# Design review: an antibody Fv against an HTH domain-containing protein

The site on this HTH domain-containing protein poses a mixed chemical problem. Its helices present leucines and valines among arginines and glutamines, so a binder has to cover nonpolar surface while accommodating the charged and polar groups beside it.

Target sequence: MTEVTDLAAQVGDRDPRVGLRAVAALRRLLEQLEAVQVRSARVNGWSWQEIATELGVSRQAVHKKYGR

Starting Fv: VH: EVQLVQSGAEVKKPGASVKVSCKASGYTSTGHFDHWVRQAPGQGLEWIGGILSDFGLIFYRRKFQGRVTMTADTSTSTVYMELSSLRSEDTAVYYCARTKNFDTWSFHYWGQGTLVTVSS VL: DVQVTQSPSSLSASVGDRVTITCRSSQSLEGDDDKSYLSWYLHKPGKAPQLLIYENNKRESGVPDRFSGSGSGTDFTLTISSLQPEDFATYYCQQIFALPFTFGQGTKVEIK

Computed backbone of the complex, before any changes:
């Protein structure tokens, strides 16, 4: 039995149950990666506007999500 | 339960490269990161970098950028770290470590360590 | 980089003693998700590091009740309520709040 499961392959699975679970897992992964990178940018002195520019969203959106 | 088993000790000369393997067995969930951490003699733990093999996403600590390569072979559940242009200060025990899942990024599982000795 | 600094660098204690080790971060390790991104590891000579505590105060499976974590923000504490002979080790805190992930310099606990 293969011990490795590839989320990228599962997203395209013909079974929507498998595909949707993979989509949900990828969403959580991307949220965690975004959070780490935003925190790292802030540690390095980046402004909220600089972060927003790289993420392709408004400064207001970034600050609302991470500006605690 | 995940077990990480690393390749055996290596003795290298300055300027050479070393490639350390870390094979996982047991249950492995999707959404984990594999990390490499080293400890030089008399020193603390130092994070080198990590890889998410499902996507080829790689994070290197800046001081190792250009000298370290991390790869994975998903068919054998094995991750690799190769360190090139070895110097005597690269002498250390190298550990692989793995997170539990995407929600919990602490290093829950550790390999037994691989001693790499760089001497002339 | 986020720095984490441990205190003390070493200590000696007797079996049964209460031991505390502190970890101070150069900035808050509290995420917007109310998690503290601080872990504690035990490392014995010749063995792999072992995760004791994650997210500041959650004990890893199989870790004895005598180990606990507390604190918040920039100040965190690992407590061993009753030191046992097998607790002779070096202890490390680690932040995983921001890249690069960093470890404290370690605290060596010696049993008298």
């Amino acid at each position: 039995m293969t011990e490795v499961t590839d989320l990228a392959a599962q997203v395209g699975d013909r079974d929507p149950r498998v595909g949707l679970r993979a989509v949900a897992a990828l969403r959580r992964l991307l949220e965690q990666l975004e959070a780490v990178q935003v925190r790292s940018a802030r540690v390095n002195g980046w402004s909220w506007q600089e972060i927003a520019t790289e993420l392709g969203v408004s400064r207001q959106a970034v600050h609302k999500k991470y500006g605690r | 339960e995940v077990q990480l088993v690393q390749s055996g000790a290596e003795v290298k000369k300055p300027g050479a490269s070393v490639k350390v393997s870390c094979k996982a067995s047991g249950y492995t969930s999707t959404g984990h990161f594999d990390h490499w951490v080293r400890q030089a003699p008399g020193q603390g733990l130092e994070w080198i970098g990590g890889i998410l093999s499902d996507f080829g996403l790689i994070f290197y600590r800046r001081k190792f950028q250009g000298r370290v390569t991390m790869t994975a072979d998903t068919s054998t559940s094995t991750v690799y770290m190769e360190l090139s242009s070895l110097r005597s200060e690269d002498t250390a025990v190298y550990y692989c470590a793995r997170t539990k899942n995407f929600d919990t990024w602490s290093f829950h599982y550790w390999g037994q360590g691989t001693l790499v000795t760089v001497s002339s | 980089d986020v720095q984490v600094t441990q205190s003390p660098s070493s200590l000696s204690a007797s079996v049964g003693d209460r031991v505390t080790i502190t970890c101070r971060s150069s900035q808050s390790l509290e995420g917007d998700d109310d998690k503290s991104y601080l872990s504690w590891y035990l490392h014995k000579p010749g063995k792999a590091p072992q995760l004791l505590i994650y997210e500041n105060n959650k004990r890893e499976s199989g870790v004895p009740d005598r180990f606990s974590g507390s604190g918040s923000g920039t100040d965190f504490t690992l407590t061993i309520s009753s030191l046992q002979p097998e607790d002779f080790a070096t202890y490390y805190c680690q932040q995983i709040f921001a890249l690069p992930f960093t470890f404290g310099q370690g605290t060596k606990v010696e049993i008298k």

All structures and all gains or losses in binding described here are computed, and none has been checked by experiment. Residues are numbered sequentially along each chain, without an antibody numbering scheme, and binder residues are labelled heavy or light.

In the starting model, heavy Phe33, Leu52, Phe55, Phe59 and Phe102 cover target Leu7, Leu26, Leu29 and Leu33. Heavy Trp105 lies against target Gln32, Leu33 and Val36. The light chain continues along target Val36, Arg39, Ser40 and Val43, and also reaches target Tyr66. Each mutant is compared with the parent sequence, meaning the best design up to that point.

1. Light D32S comes out ahead in the prediction. The aspartate in CDR-L1 only rests against target Tyr66. Serine keeps that contact, hydrogen-bonds to the backbone of target Lys65, and adds packing and a backbone hydrogen bond with target Arg68. A small, neutral side chain may let this loop settle closer to the target's C-terminal end. The mutation joins the parent sequence.

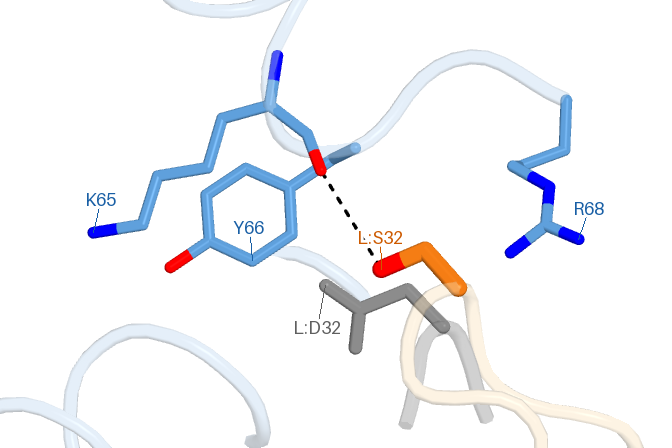
Light D32S is shown with the old side chain in gray, the new one in orange, and target Lys65, Tyr66 and Arg68 in blue. Each close-up shows one of several predicted models, with close polar atoms joined by dashes; the discussion ignores those that don't recur across predictions.

2. With light F97W, computed binding goes down. The CDR-L3 phenylalanine lies against target Arg39 and Val43. Tryptophan retains the packing and backbone hydrogen bond with target Arg39 but leaves the valine, while light Ser32 loses its contact with target Tyr66 and its backbone bond to target Arg68. The larger ring may fit poorly enough to disturb the neighboring loop. Phenylalanine stays.

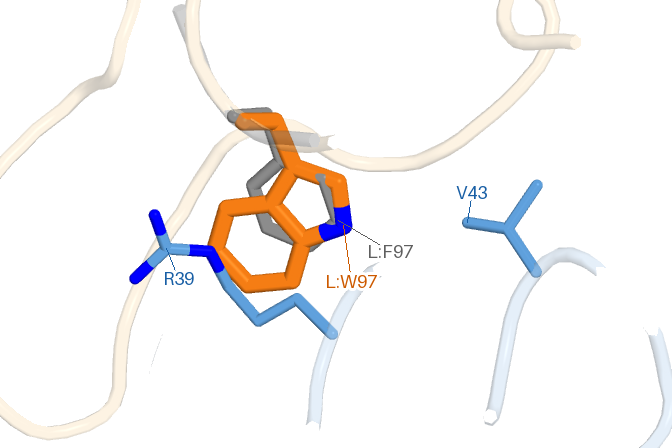
Light F97W is shown beside target Arg39 and Val43.

3. Light S32P is expected to give a weaker binder. Proline still touches target Tyr66 and Arg68, but serine's hydrogen bonds to target Lys65 and Arg68 disappear. Proline has neither a hydroxyl nor a backbone NH, and its ring restricts the shape of the loop, any of which could contribute. The parent sequence keeps serine.

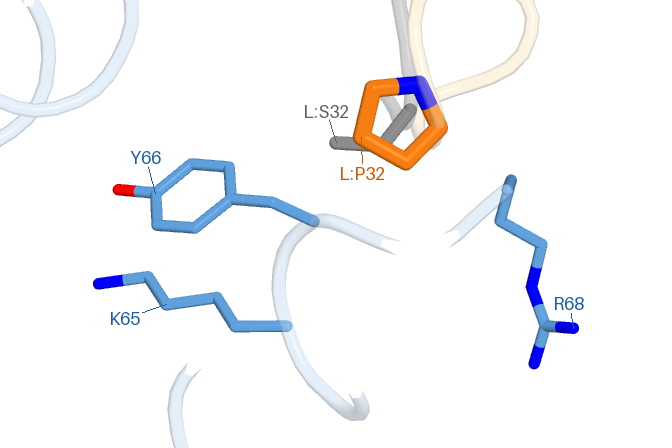
Light S32P appears with target Lys65, Tyr66 and Arg68.

4. Predicted affinity falls sharply with light L99K. This CDR-L3 leucine sits against target Val36 and makes a backbone hydrogen bond to target Ser40. The mutant cannot be placed reliably on the target, so its contacts are unknown. A likely cause is the cost of bringing a charged amine onto a nonpolar patch. Leucine is retained.

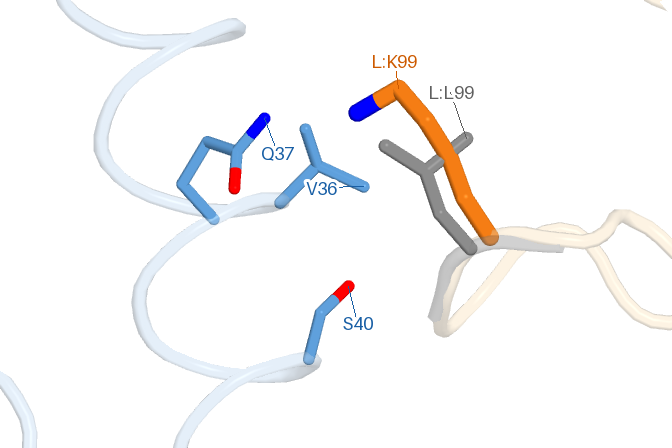
Light L99K is laid onto the parent's pose near target Val36, Gln37 and Ser40.

5. Heavy D103P comes out behind in the prediction. The CDR-H3 aspartate forms a salt bridge with target Arg28 and a backbone hydrogen bond to target Gln32, whereas proline merely leans on that glutamine. The binder also shifts: heavy Asp54 meets target Val4, but heavy Phe33 leaves target Leu29 and Leu33, and heavy Phe55 leaves target Leu7. Both the missing charge pair and the lost nonpolar cover plausibly matter. The mutation is dropped.

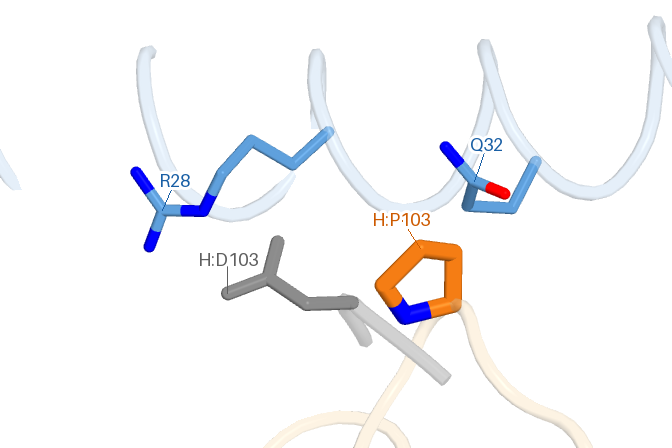
Heavy D103P is drawn with target Arg28 and Gln32.

6. With heavy G31R, computed binding goes up. Glycine at this CDR-H1 position has no consistent contact with the target, while arginine reaches far enough to hydrogen-bond to target Gln10. There are apparent costs: the new positive charge lies near target Arg28, heavy Asp103 loses its backbone bond to target Gln32, heavy Trp105 loses its packing there, and light Ser32 loses its backbone bond to target Arg68. The added reach seems to outweigh them, and the mutation is carried forward with light D32S.

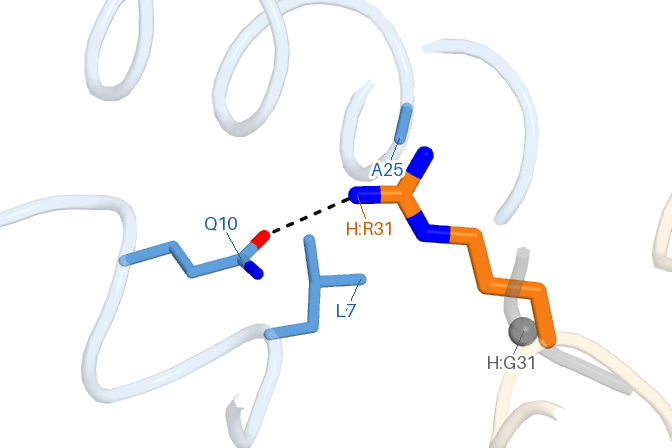
Heavy G31R is shown among target Leu7, Gln10 and Ala25.

7. Heavy D103P, made in the updated parent sequence, is expected to give a much weaker binder. The salt bridge to target Arg28 again gives way to simple contact with target Gln32. Heavy Arg31 gains packing against target Leu7, and heavy Trp105 against target Gln32, but these apparently cannot make up for removing the charge and constraining the backbone. Aspartate stays.

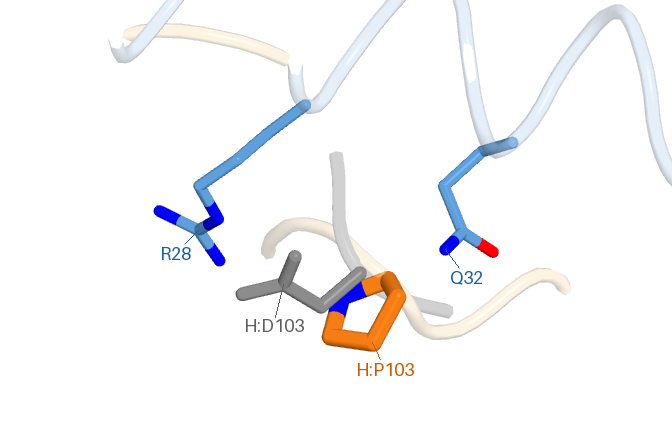
Target Arg28 and Gln32 are shown around heavy D103P.

8. Light S32P, repeated in this parent sequence, lowers predicted affinity. Here serine contacts target Tyr66 and Arg68 without its earlier hydrogen bonds, and proline keeps only the tyrosine contact. Because the penalty persists with no such bonds to break, proline's effect on the loop backbone becomes the more plausible explanation. The mutant is set aside.

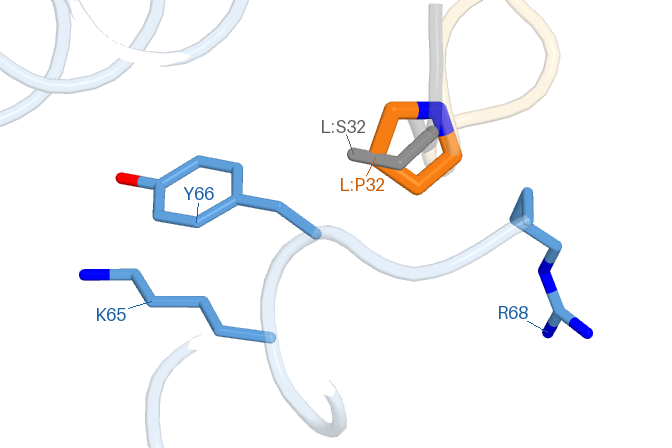
Light S32P is viewed alongside target Lys65, Tyr66 and Arg68.

9. Heavy W105Y comes out far behind in the prediction. The CDR-H3 tryptophan spans target Leu33 and Val36. Tyrosine keeps the valine contact, packs against target Gln32 and hydrogen-bonds to its side chain and backbone, but no longer covers target Leu33. This suggests that the broad nonpolar face of the indole is worth more here than added polar bonds. Tryptophan is kept.

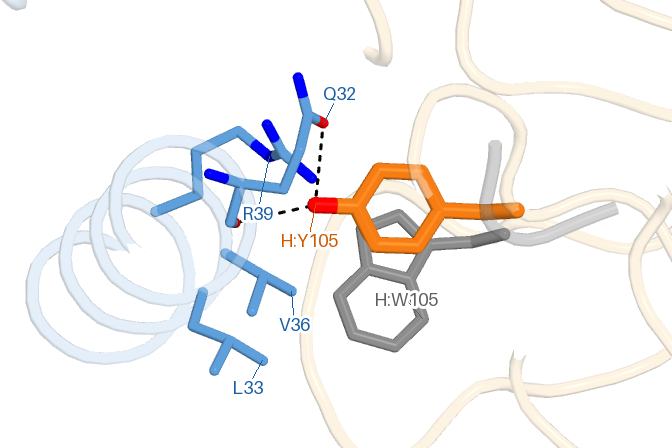
Heavy W105Y appears with target Gln32, Leu33, Val36 and Arg39.

10. Light S32A leaves computed binding essentially unchanged. Alanine holds the contact with target Tyr66 and gives up the one with target Arg68, just as proline does in mutant 8. That lost contact is therefore unlikely to explain proline's penalty, and serine's hydroxyl seems dispensable in this parent. A small residue with an ordinary backbone appears sufficient. Serine remains in place.

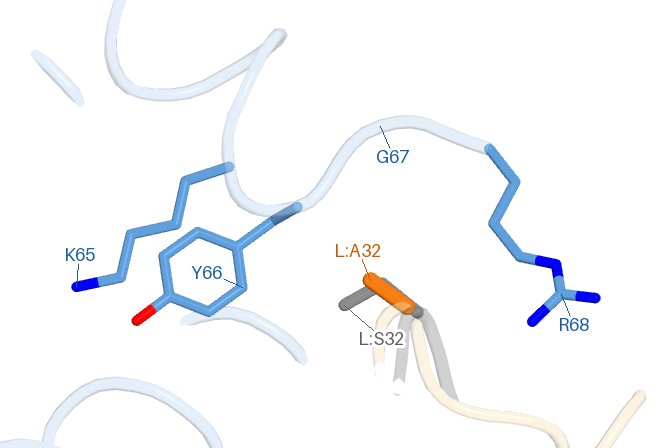
Light S32A is drawn beside target Lys65, Tyr66, Gly67 and Arg68.

11. With heavy W105Q, predicted affinity falls steeply. Glutamine only grazes target Gln32, leaving tryptophan's contacts with target Leu33 and Val36 unreplaced. Heavy Phe55 picks up target Val4, while heavy Arg31 loses its hydrogen bond to target Gln10. As with tyrosine, a smaller and more polar side chain fails to cover the leucine, which points to a need for a large hydrophobic surface. The mutation is not kept.

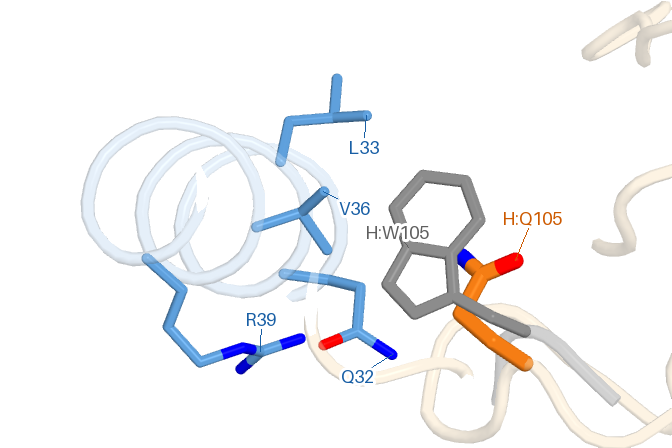
Heavy W105Q is shown against target Gln32, Leu33, Val36 and Arg39.

12. Light L99K, now in the presence of heavy Arg31, is again expected to give a far weaker binder. Leucine's packing with target Val36 and backbone bond to target Ser40 cannot be compared with lysine's contacts, since no dependable arrangement of the complex emerges. The heavy-chain gain does not seem to offset a charge at this spot, and leucine stays.

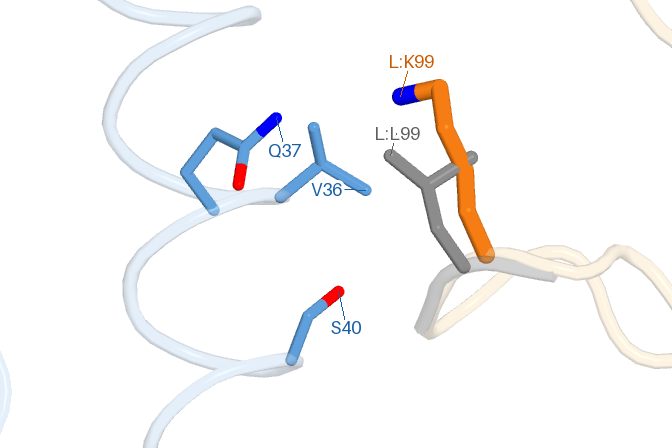
Light L99K is superimposed on the parent's pose, with target Val36, Gln37 and Ser40.

13. Light E30I comes out about level in the prediction. Glutamate and isoleucine at this CDR-L1 position each make only glancing contact with target Arg68. Although an acid near an arginine might look useful, the pair forms no salt bridge, and the position seems too peripheral for this swap to matter. The parent sequence keeps glutamate.

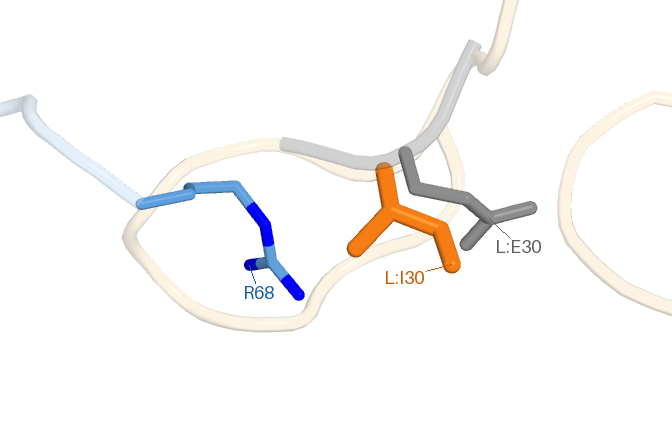
Light E30I is pictured with target Arg68.

14. Predicted affinity rises with heavy L57I. Both isomers only brush target Leu33 from CDR-H2. Elsewhere, target Arg68 loses a backbone hydrogen bond with light Gly31 and a salt bridge with light Asp34, so the contacts do not explain the gain. The mutation enters the parent sequence alongside light D32S and heavy G31R.

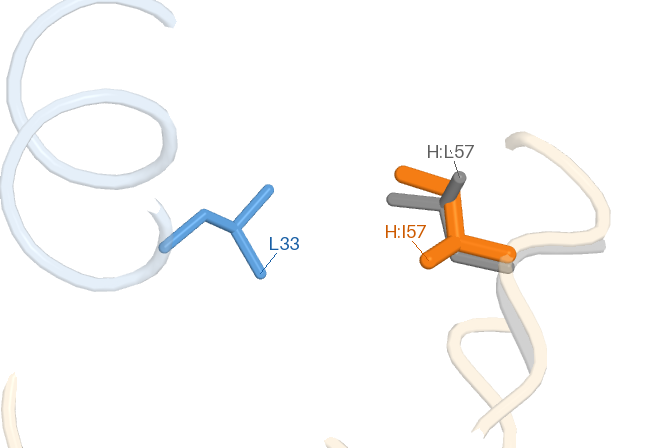
Heavy L57I is shown next to target Leu33.

15. Heavy D103P, made in this new parent sequence, sends computed binding far down. Proline once more trades the salt bridge with target Arg28 for contact with target Gln32. Heavy Arg31 moves from target Gln10 and Arg28 onto target Leu7, and heavy Asp54 loses its packing with target Asp6. Light Gly31 and Asp34 regain their bonds to target Arg68. These secondary changes vary between parents while the salt bridge is always lost, making it the likeliest cause, though proline's rigidity may share the blame. Aspartate is retained.

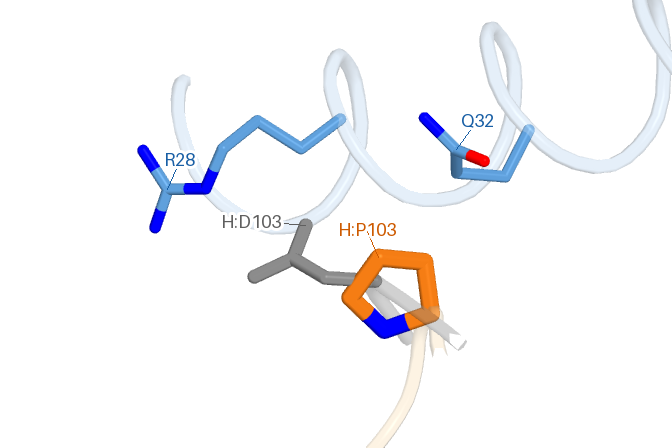
Heavy D103P appears beside target Arg28 and Gln32.

16. Heavy F59Y is expected to give a weaker binder. The CDR-H2 phenylalanine rests on target Leu33, whereas tyrosine finds no lasting contact. Heavy Asp54 also loses its hydrogen bond to the backbone of target Ala8, heavy Phe55 leaves that alanine, and light Tyr37 loses its hydrogen bond to target Arg39. The added hydroxyl may be hard to accommodate beside the leucine, displacing the ring. Phenylalanine stays.

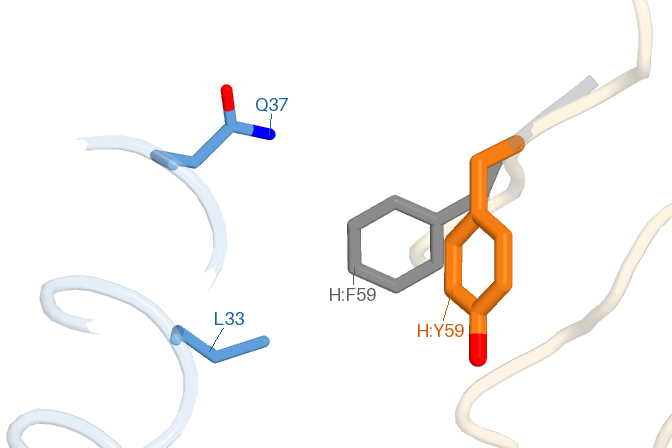
Heavy F59Y is drawn with target Leu33 and Gln37.

The best design overall combines light D32S, heavy G31R and heavy L57I. It comes out far ahead of the starting Fv in the prediction, and its interface is modelled with moderate confidence.

Final Fv: VH: EVQLVQSGAEVKKPGASVKVSCKASGYTSTRHFDHWVRQAPGQGLEWIGGILSDFGIIFYRRKFQGRVTMTADTSTSTVYMELSSLRSEDTAVYYCARTKNFDTWSFHYWGQGTLVTVSS VL: DVQVTQSPSSLSASVGDRVTITCRSSQSLEGSDDKSYLSWYLHKPGKAPQLLIYENNKRESGVPDRFSGSGSGTDFTLTISSLQPEDFATYYCQQIFALPFTFGQGTKVEIK

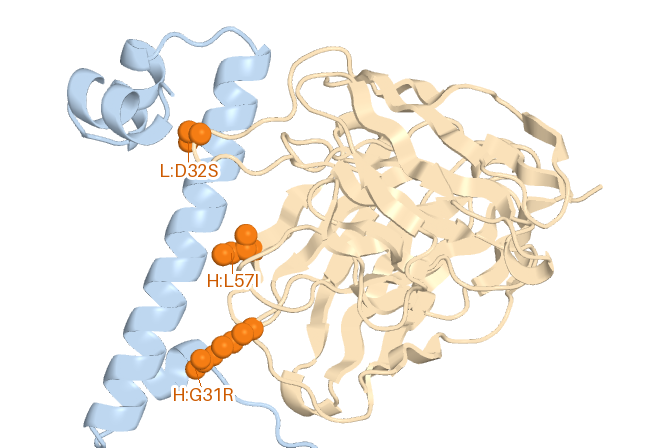
The final complex is shown with the target in pale blue, the binder in pale orange, and the side chains that differ from the start as orange spheres.

The predictions favor a binder that keeps the target's leucines and valines under nonpolar cover. Heavy 105 does best as tryptophan across target Leu33 and Val36, and light 99 as leucine against target Val36. Phenylalanine is preferred to tyrosine at heavy 59, beside target Leu33, and to tryptophan at light 97, beside target Arg39 and Val43. Heavy Phe33, Leu52, Phe55 and Phe102 complete the modelled cluster around target Leu29, although no mutant tests them.

Around that core, the predictions favor aspartate at heavy 103 facing target Arg28, arginine at heavy 31 reaching target Gln10, and a small neutral residue, serine or alanine, at light 32 near target Tyr66. Isoleucine is preferred at heavy 57 for reasons that remain unclear, and light 30 accepts either glutamate or isoleucine. The changes they warn against are lysine at light 99, proline at heavy 103 or light 32, and any trade of the aromatic cover on target Leu33 for a more polar side chain, even one that adds hydrogen bonds.